Recognition of a RelE/StbE toxin by a designed nanobody

An arginine at the start of a helix, directly after an aspartate in a loop, was the most distinctive residue of the site. Beside this pair lay strands bearing valine, isoleucine and leucine, bordered by acidic residues. The target was a type II toxin-antitoxin mRNA interferase toxin of the RelE/StbE family, from unclassified Chloroflexota.

Target sequence: MSEPCQQWRIVIDRQPKKEIRRFPRIVRQRIDAAILALAKDPRPAGCKSVKEAEKGTYRVRVGDYRVIYVVLDDERVVIVVRVGRRSERTYKRL

Starting nanobody (VHH): QVQLVESGGGLVQPGRSLRLSCAASGYTFSGYYIAWYRQAPGKQRELVASISSVGVTNYADSVKGRFTISRDNGKNTVYLQMNSLKPEDTAVYYCNVYTSNYWGQGTQVTVSS

Co-folded model of the target and the binder:
Amino acid sequence: MSEPCQQWRIVIDRQPKKEIRRFPRIVRQRIDAAILALAKDPRPAGCKSVKEAEKGTYRVRVGDYRVIYVVLDDERVVIVVRVGRRSERTYKRL
Amino acid sequence: QVQLVESGGGLVQPGRSLRLSCAASGYTFSGYYIAWYRQAPGKQRELVASISSVGVTNYADSVKGRFTISRDNGKNTVYLQMNSLKPEDTAVYYCNVYTSNYWGQGTQVTVSS
């Protein structure tokens, strides 16, 4: 039995939009799906708050990538502000 | 990294206005989420206003209706228009690219009779 939809408006800032276009198609599809899911629940299981500067900032992991976003509760808006690879050293040389 | 310069602060009487500017030289930040923060003596830095690259804005409750954040991407500059200033707005004001740990010197705003 589905609940009435409480939708949040998703805004993707220009920098992360540009970054997403550079990713492989399969990665883009997974990231797009994760972003779209925020419209229904901006604080899904596994999200983490980003400490320090600004309340309402979260990140979610998508494979080797992370999506950083701001939730504006009063306006019911989610703003995706960064998407990028997680910092991880590559240990296969050669 | 990004070097942002705040300007436009000063000493003003309550009820007056100031416009702060945040600019980067040699670096384009038009695609970034930008925020103004302030820090009064003995207090923690707090968010004042923010603007996304596409113009979505957010304000702290204490400044809603009095302050307006805007951007001019042609001048690579973000502004904070502060109207109806109160003594409680006295602080050093900083701008920053969101998620940056690099802070400028800020600009002092003092509201006093």
């Amino acid at each position: 039995m589905s609940e009435p939809c409480q939708q949040w408006r998703i805004v993707i800032d220009r920098q992360p939009k540009k970054e997403i276009r550079r990713f492989p198609r399969i990665v883009r599809q997974r990231i797009d799906a994760a972003i779209l899911a925020l419209a229904k629940d901006p604080r899904p299981a596994g999200c983490k708050s980003v400490k320090e500067a600004e309340k309402g900032t979260y990140r979610v992991r998508v494979g080797d990538y992370r999506v950083i976003y701001v939730v504006l509760d009063d306006e019911r808006v989610v703003i995706v502000v960064r998407v990028g690879r997680r910092s991880e050293r590559t240990y296969k040389r050669l | 990294q990004v070097q942002l310069v705040e300007s436009g602060g000063g000493l003003v009487q309550p009820g007056r206005s100031l416009r702060l500017s945040c600019a980067a030289s040699g670096y384009t930040f038009s695609g970034y989420y930008i925020a103004w923060y302030r820090q009064a003596p003995g207090k923690q830095r707090e968010l004042v206003a923010s603007i996304s690259s596409v113009g979505v804005t957010n304000y702290a409750d204490s400044v809603k209706g009095r302050f307006t954040i805007s951007r001019d991407n042609g001048k690579n500059t973000v502004y904070l228009q502060m109207n109806s200033l109160k003594p409680e707005d006295t602080a050093v004001y900083y701008c920053n690219v969101y998620t940056s740990n690099y802070w400028g010197q800020g600009t002092q705003v003092t509201v006093s009779s």

All structures were computed, and every verdict on binding came from a prediction rather than a measurement. Numbering runs sequentially along each chain, not by an antibody scheme. Every replacement was made in the binder, and each variant was built on and compared with the baseline, the best design up to that point.

The first variant, Y32E+S53Y, altered CDR1 and CDR2. Tyr32 had rested against target Gln15, while Ser53 had hydrogen-bonded to target Asp13 and the backbone of Arg14. The pair was predicted to weaken binding greatly. No reliable pose emerged, so the damage could not be traced to either replacement, although a bulky ring may have disrupted the serine's close polar contacts.

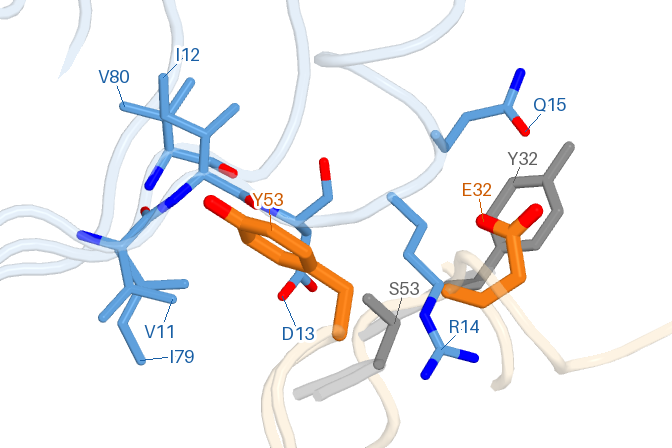
Y32E+S53Y laid onto the earlier pose near target Asp13, Arg14 and Gln15, with old side chains gray, new ones orange and target residues blue. In every panel, a dashed line is a polar contact in that particular model; the text counts only contacts that most of the models share.

T28D replaced a CDR1 threonine that had no lasting contact with the target. The variant was a better predicted binder and became the baseline. Asp28 made no steady contact either, so the contacts did not explain the gain; longer-range attraction to the target's basic helix was one possibility.

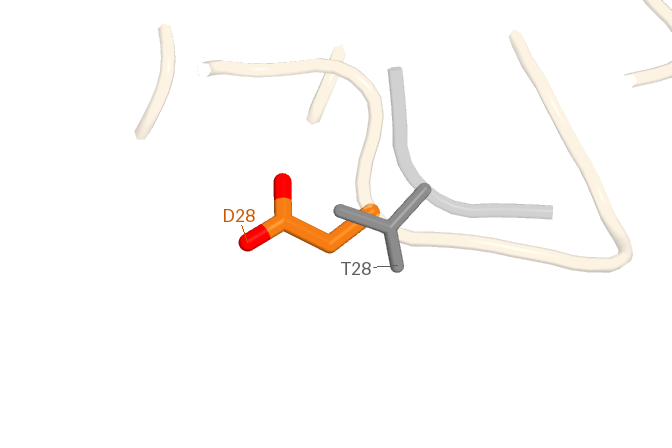
T28D, with no target residue near enough to be drawn.

S52N+S53F changed adjacent CDR2 serines, the first lying against target Ile79 and the second bonded to target Asp13 and Arg14. By the model, this variant was far less likely to bind. It could not be placed with confidence, perhaps because the larger side chains crowded a loop that ran close to the target.

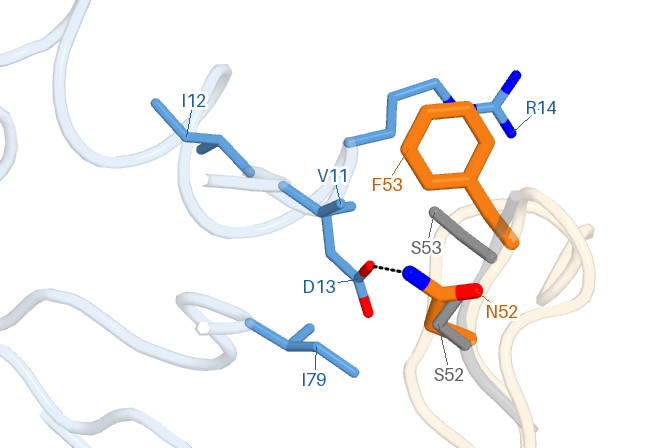
S52N+S53F near target Asp13, Arg14 and Ile79.

In G31R+V54I, the CDR1 glycine had shared a backbone hydrogen bond with target Gln15, and the CDR2 valine had only grazed target Val11, Asp13 and Arg14. The combination was computed to be strongly unfavorable, and its pose was uncertain. Repulsion of the new arginine by target Arg14 and Lys18 was plausible, but the isoleucine could also have contributed.

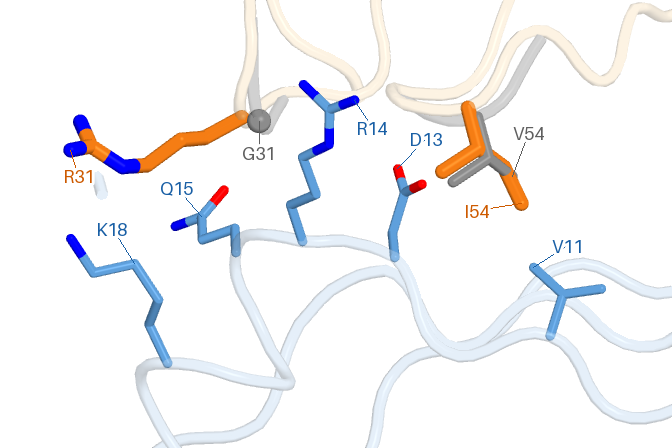
G31R+V54I near target Asp13, Arg14, Gln15 and Lys18.

G31A added just a methyl group to the same glycine, the backbone partner of target Gln15. Predicted binding was essentially unchanged, and the baseline stayed. Ala31 kept the hydrogen bond, which suggested that this contact did not need glycine's unusual flexibility.

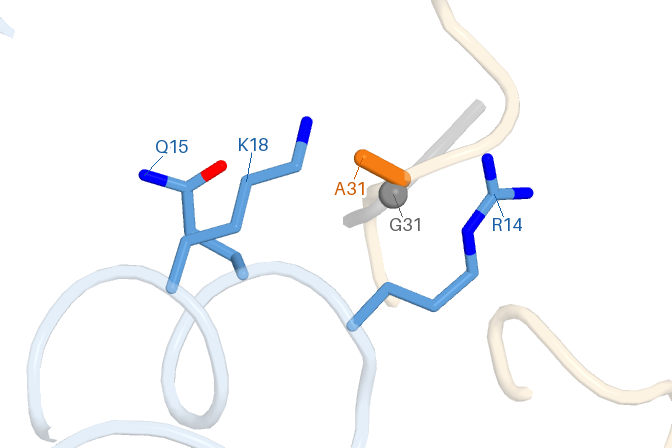
G31A beside target Arg14, Gln15 and Lys18.

G31Y put a large aromatic ring at that position opposite target Gln15. The replacement was computed to be about neutral and was not kept. Tyr31 preserved the backbone bond and leaned on target Arg14, while binder Thr99 lost its hydrogen bond to target Arg82. The position evidently had room, and the gain and loss may have offset each other.

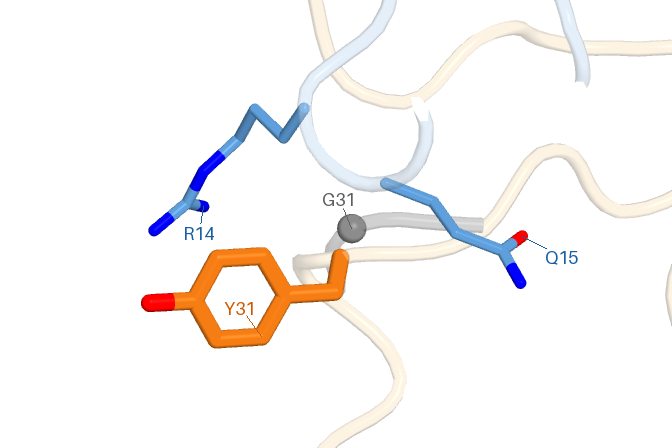
G31Y beside target Arg14 and Gln15.

Y33L replaced a CDR1 tyrosine that covered target Val70, Ile79 and Val81 and bonded through its backbone to target Asp13. The result was a poorer predicted binder. Leu33 kept the backbone bond but reached only Ile79 of the three, and the pose shifted. Leucine, though hydrophobic, probably lacked the breadth to span this patch.

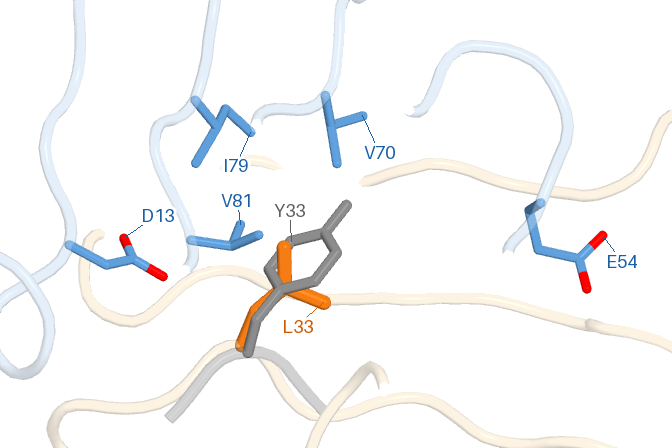
Y33L with target Asp13, Val70, Ile79 and Val81.

Y98L made the same exchange in CDR3, where Tyr98 touched target Glu54, Thr57, Val70 and Val81 and hydrogen-bonded to Thr57. The variant was about as likely to bind as the baseline, by the model, and was not adopted. Leu98 met target Ala53 and Val81, and the bond from binder Thr99 to target Arg82 disappeared. Despite its many neighbors, this tyrosine appeared dispensable.

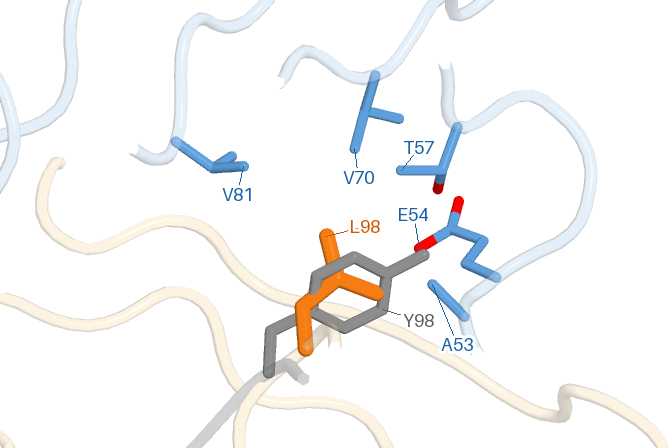
Y98L with target Ala53, Glu54, Thr57 and Val81.

S52H changed only the serine that lay against target Ile79. It was predicted to weaken binding severely, and no dependable pose was found. This single replacement showed that position 52 was sensitive in its own right, most likely because there was too little space for a ring.

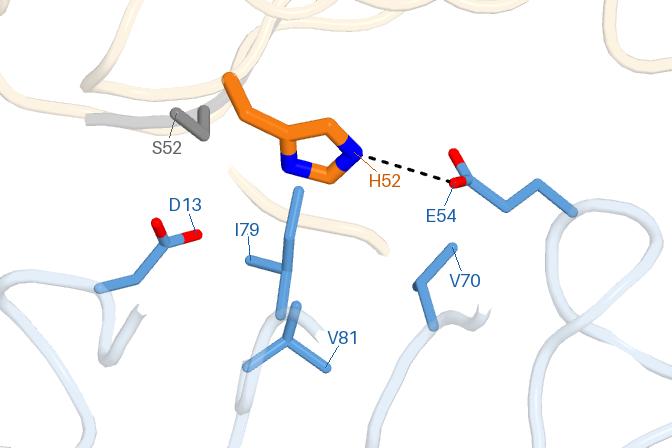
S52H near target Asp13, Val70 and Ile79.

S52D+N58G combined an acid at that position by target Ile79 with removal of the CDR2 asparagine side chain resting on target Leu72. A much poorer predicted binder resulted, with no well-defined placement. Burying a charge against isoleucine and uncovering the leucine could each have been costly.

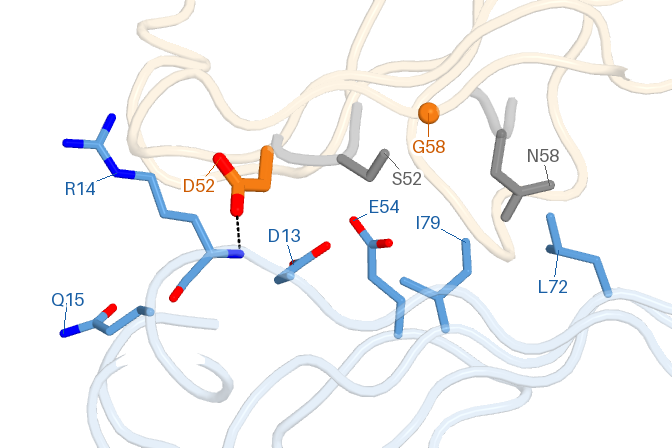
S52D+N58G near target Asp13, Leu72 and Ile79.

G31D+V56W replaced the glycine bonded to target Gln15 and a CDR2 valine that touched only target Ile79. The pair was predicted to strengthen binding and joined T28D in the baseline. Asp31 retained the backbone bond and formed salt bridges with target Arg14 and Lys18. Trp56 spread across target Arg9, Val11, Leu72, Glu75, Val77 and Ile79, and binder Val54 settled against Arg14. Both charge pairing at the helix and wider burial of the strands were plausible causes, but neither replacement was tested alone.

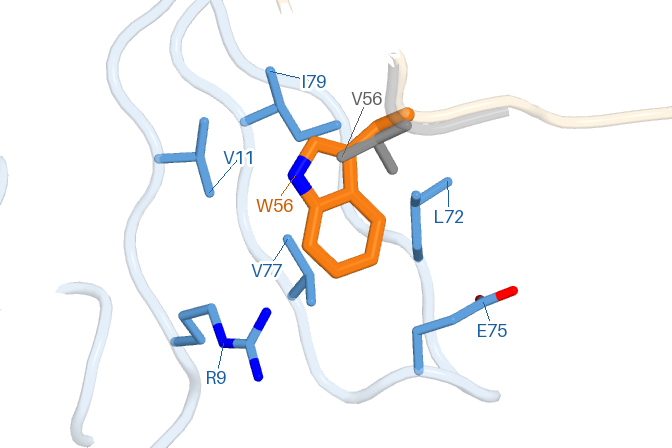
V56W with target Arg9, Val11, Leu72, Glu75, Val77 and Ile79.

S53Y was then made by itself, at the serine hydrogen-bonded to target Asp13 and the Arg14 backbone. It was computed to be highly unfavorable. Tyr53 kept its backbone bond to Asp13 and still touched Arg14, but the side-chain hydrogen bonds were gone. Binder Val54 also parted from Arg14, and binder Tyr98 from target Glu54. The tyrosine hydroxyl presumably lay too far from the main chain to stand in for that of serine.

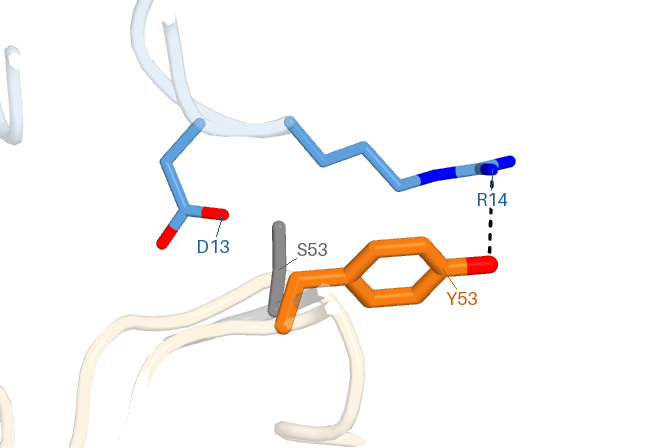
S53Y beside target Asp13 and Arg14.

V54D+Y98P replaced the valine against target Arg14 and the CDR3 tyrosine then contacting target Glu54, Thr57 and Val70. By the model, the variant was more likely to bind, and both replacements were carried forward. The local contacts offered little explanation, since binder Asp54 sat near the like charge of target Asp13 and Pro98 merely brushed target Glu54. Binder Tyr33, however, regained its backbone bond to Asp13 and its contact with Val70, so the benefit may have come indirectly from better seating of CDR1.

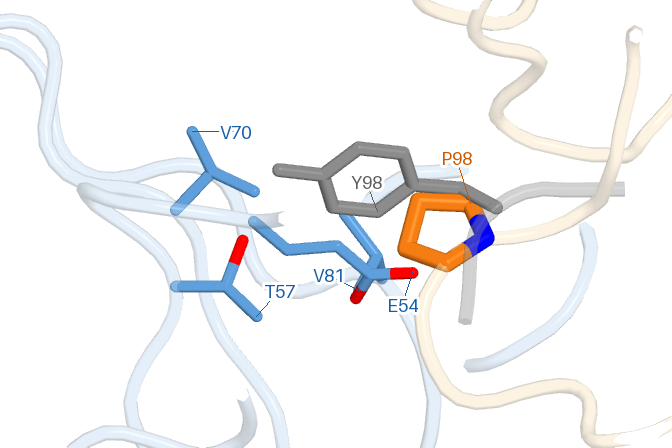
Y98P with target Glu54, Thr57, Val70 and Val81.

S30G removed the side chain of a CDR1 serine whose backbone bonded to target Arg14. Predicted binding hardly moved, and the serine was retained. Gly30 made the same bond, as was reasonable for a contact belonging to the main chain.

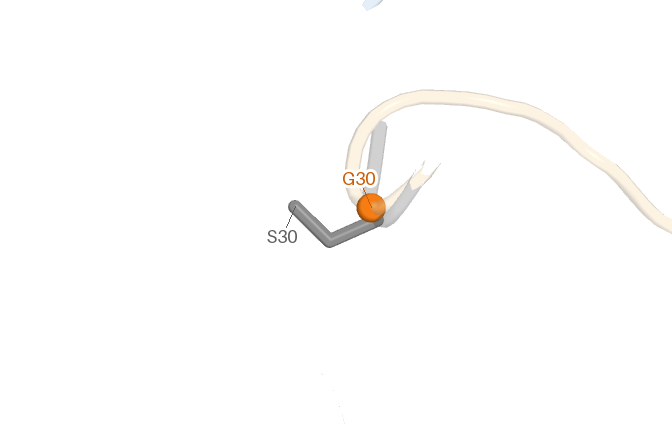
S30G, with no target residue within drawing range.

S53Y+Y102D altered the serine bonded to target Asp13 and Arg14 together with a CDR3 tyrosine lying on target Lys92. This variant was a far poorer predicted binder and had no trustworthy pose. The earlier result for S53Y alone could have accounted for the loss, leaving the effect of Asp102 unknown.

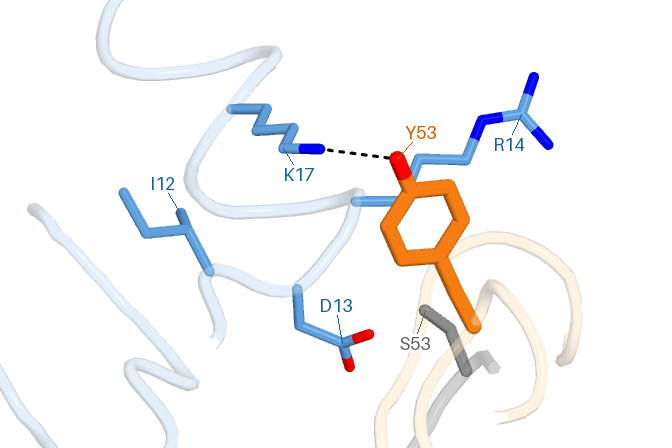
S53Y near target Ile12, Asp13, Arg14 and Lys17.

S52E+S53G lengthened and charged the residue against target Ile79 and deleted the hydroxyl bonded to target Asp13 and Arg14. Binding was predicted to weaken sharply, and the model gave no convincing arrangement. A carboxylate crowded against a nonpolar surface, the missing hydrogen bonds, or both could have been responsible.

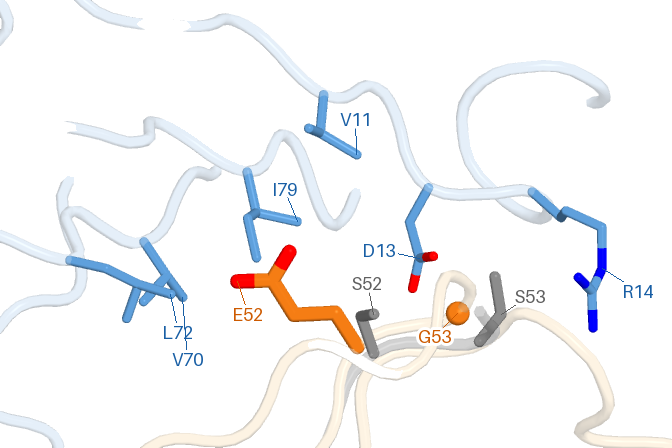
S52E+S53G laid onto the earlier pose near target Asp13, Arg14 and Ile79.

N58Y enlarged the CDR2 residue resting on target Leu72. The replacement was computed to be favorable and entered the baseline. Tyr58 lay along target Leu72, Asp74 and Glu75 and hydrogen-bonded to Asp74, its ring and hydroxyl apparently suiting the border between nonpolar and acidic surface. The pose also shifted, so that binder Arg45 formed a salt bridge with target Glu54 while binder Asp61 approached the like charge of Asp74. Binder Tyr33 and Trp56 lost touch with target Val70 and Val11, respectively. The gain may therefore have reflected the whole rearrangement.

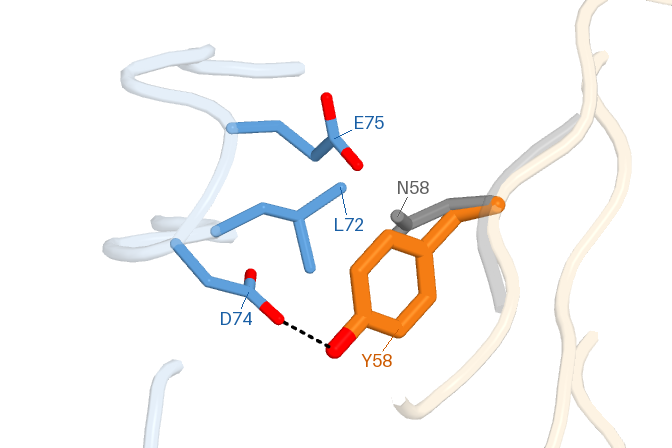
N58Y beside target Leu72, Asp74 and Glu75, with the old binder laid onto the new pose.

The best design overall carried T28D+G31D+V54D+V56W+N58Y+Y98P. It was a far better predicted binder than the starting nanobody, with a confidently modelled interface in which binder Asp54 now formed a salt bridge with target Arg14 and binder Pro98 rested on target Val70.

Final sequence: QVQLVESGGGLVQPGRSLRLSCAASGYDFSDYYIAWYRQAPGKQRELVASISSDGWTYYADSVKGRFTISRDNGKNTVYLQMNSLKPEDTAVYYCNVPTSNYWGQGTQVTVSS

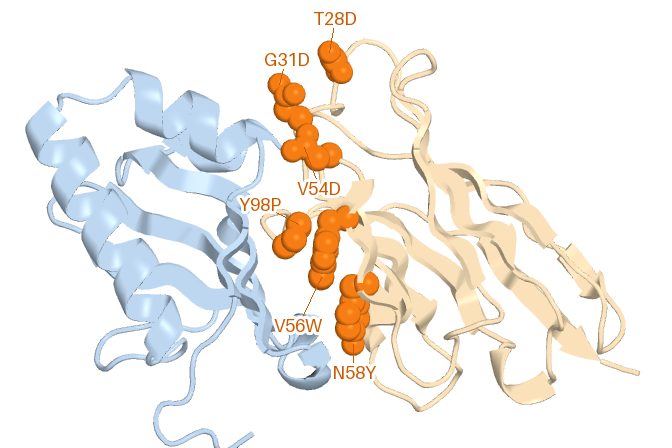
The whole final complex, with the target pale blue, the binder pale orange and side chains that differ from the start as orange spheres.

Against this target, the predictions favored an interface carried mainly by CDR1 and CDR2. At its center they favored serine at binder position 53, hydrogen-bonded to target Asp13 and the Arg14 backbone, and a second small serine at 52 against target Ile79. Over the target's hydrophobic strands they favored broad aromatic side chains: Tyr33 on Ile79 and Val81, Trp56 on Leu72, Val77 and Ile79, and Tyr58 reaching from Leu72 to Asp74. Facing target Arg14 and Lys18, the preferred designs had aspartates at binder positions 31 and 54, although these, like Trp56, were only tested in pairs. An aspartate at 28 helped without steady contact, and position 98 did not need a ring. The changes to avoid, by the model, were a larger residue at 52, loss of the serine at 53, a smaller aliphatic residue such as leucine at 33 and, less certainly, a positive charge at 31.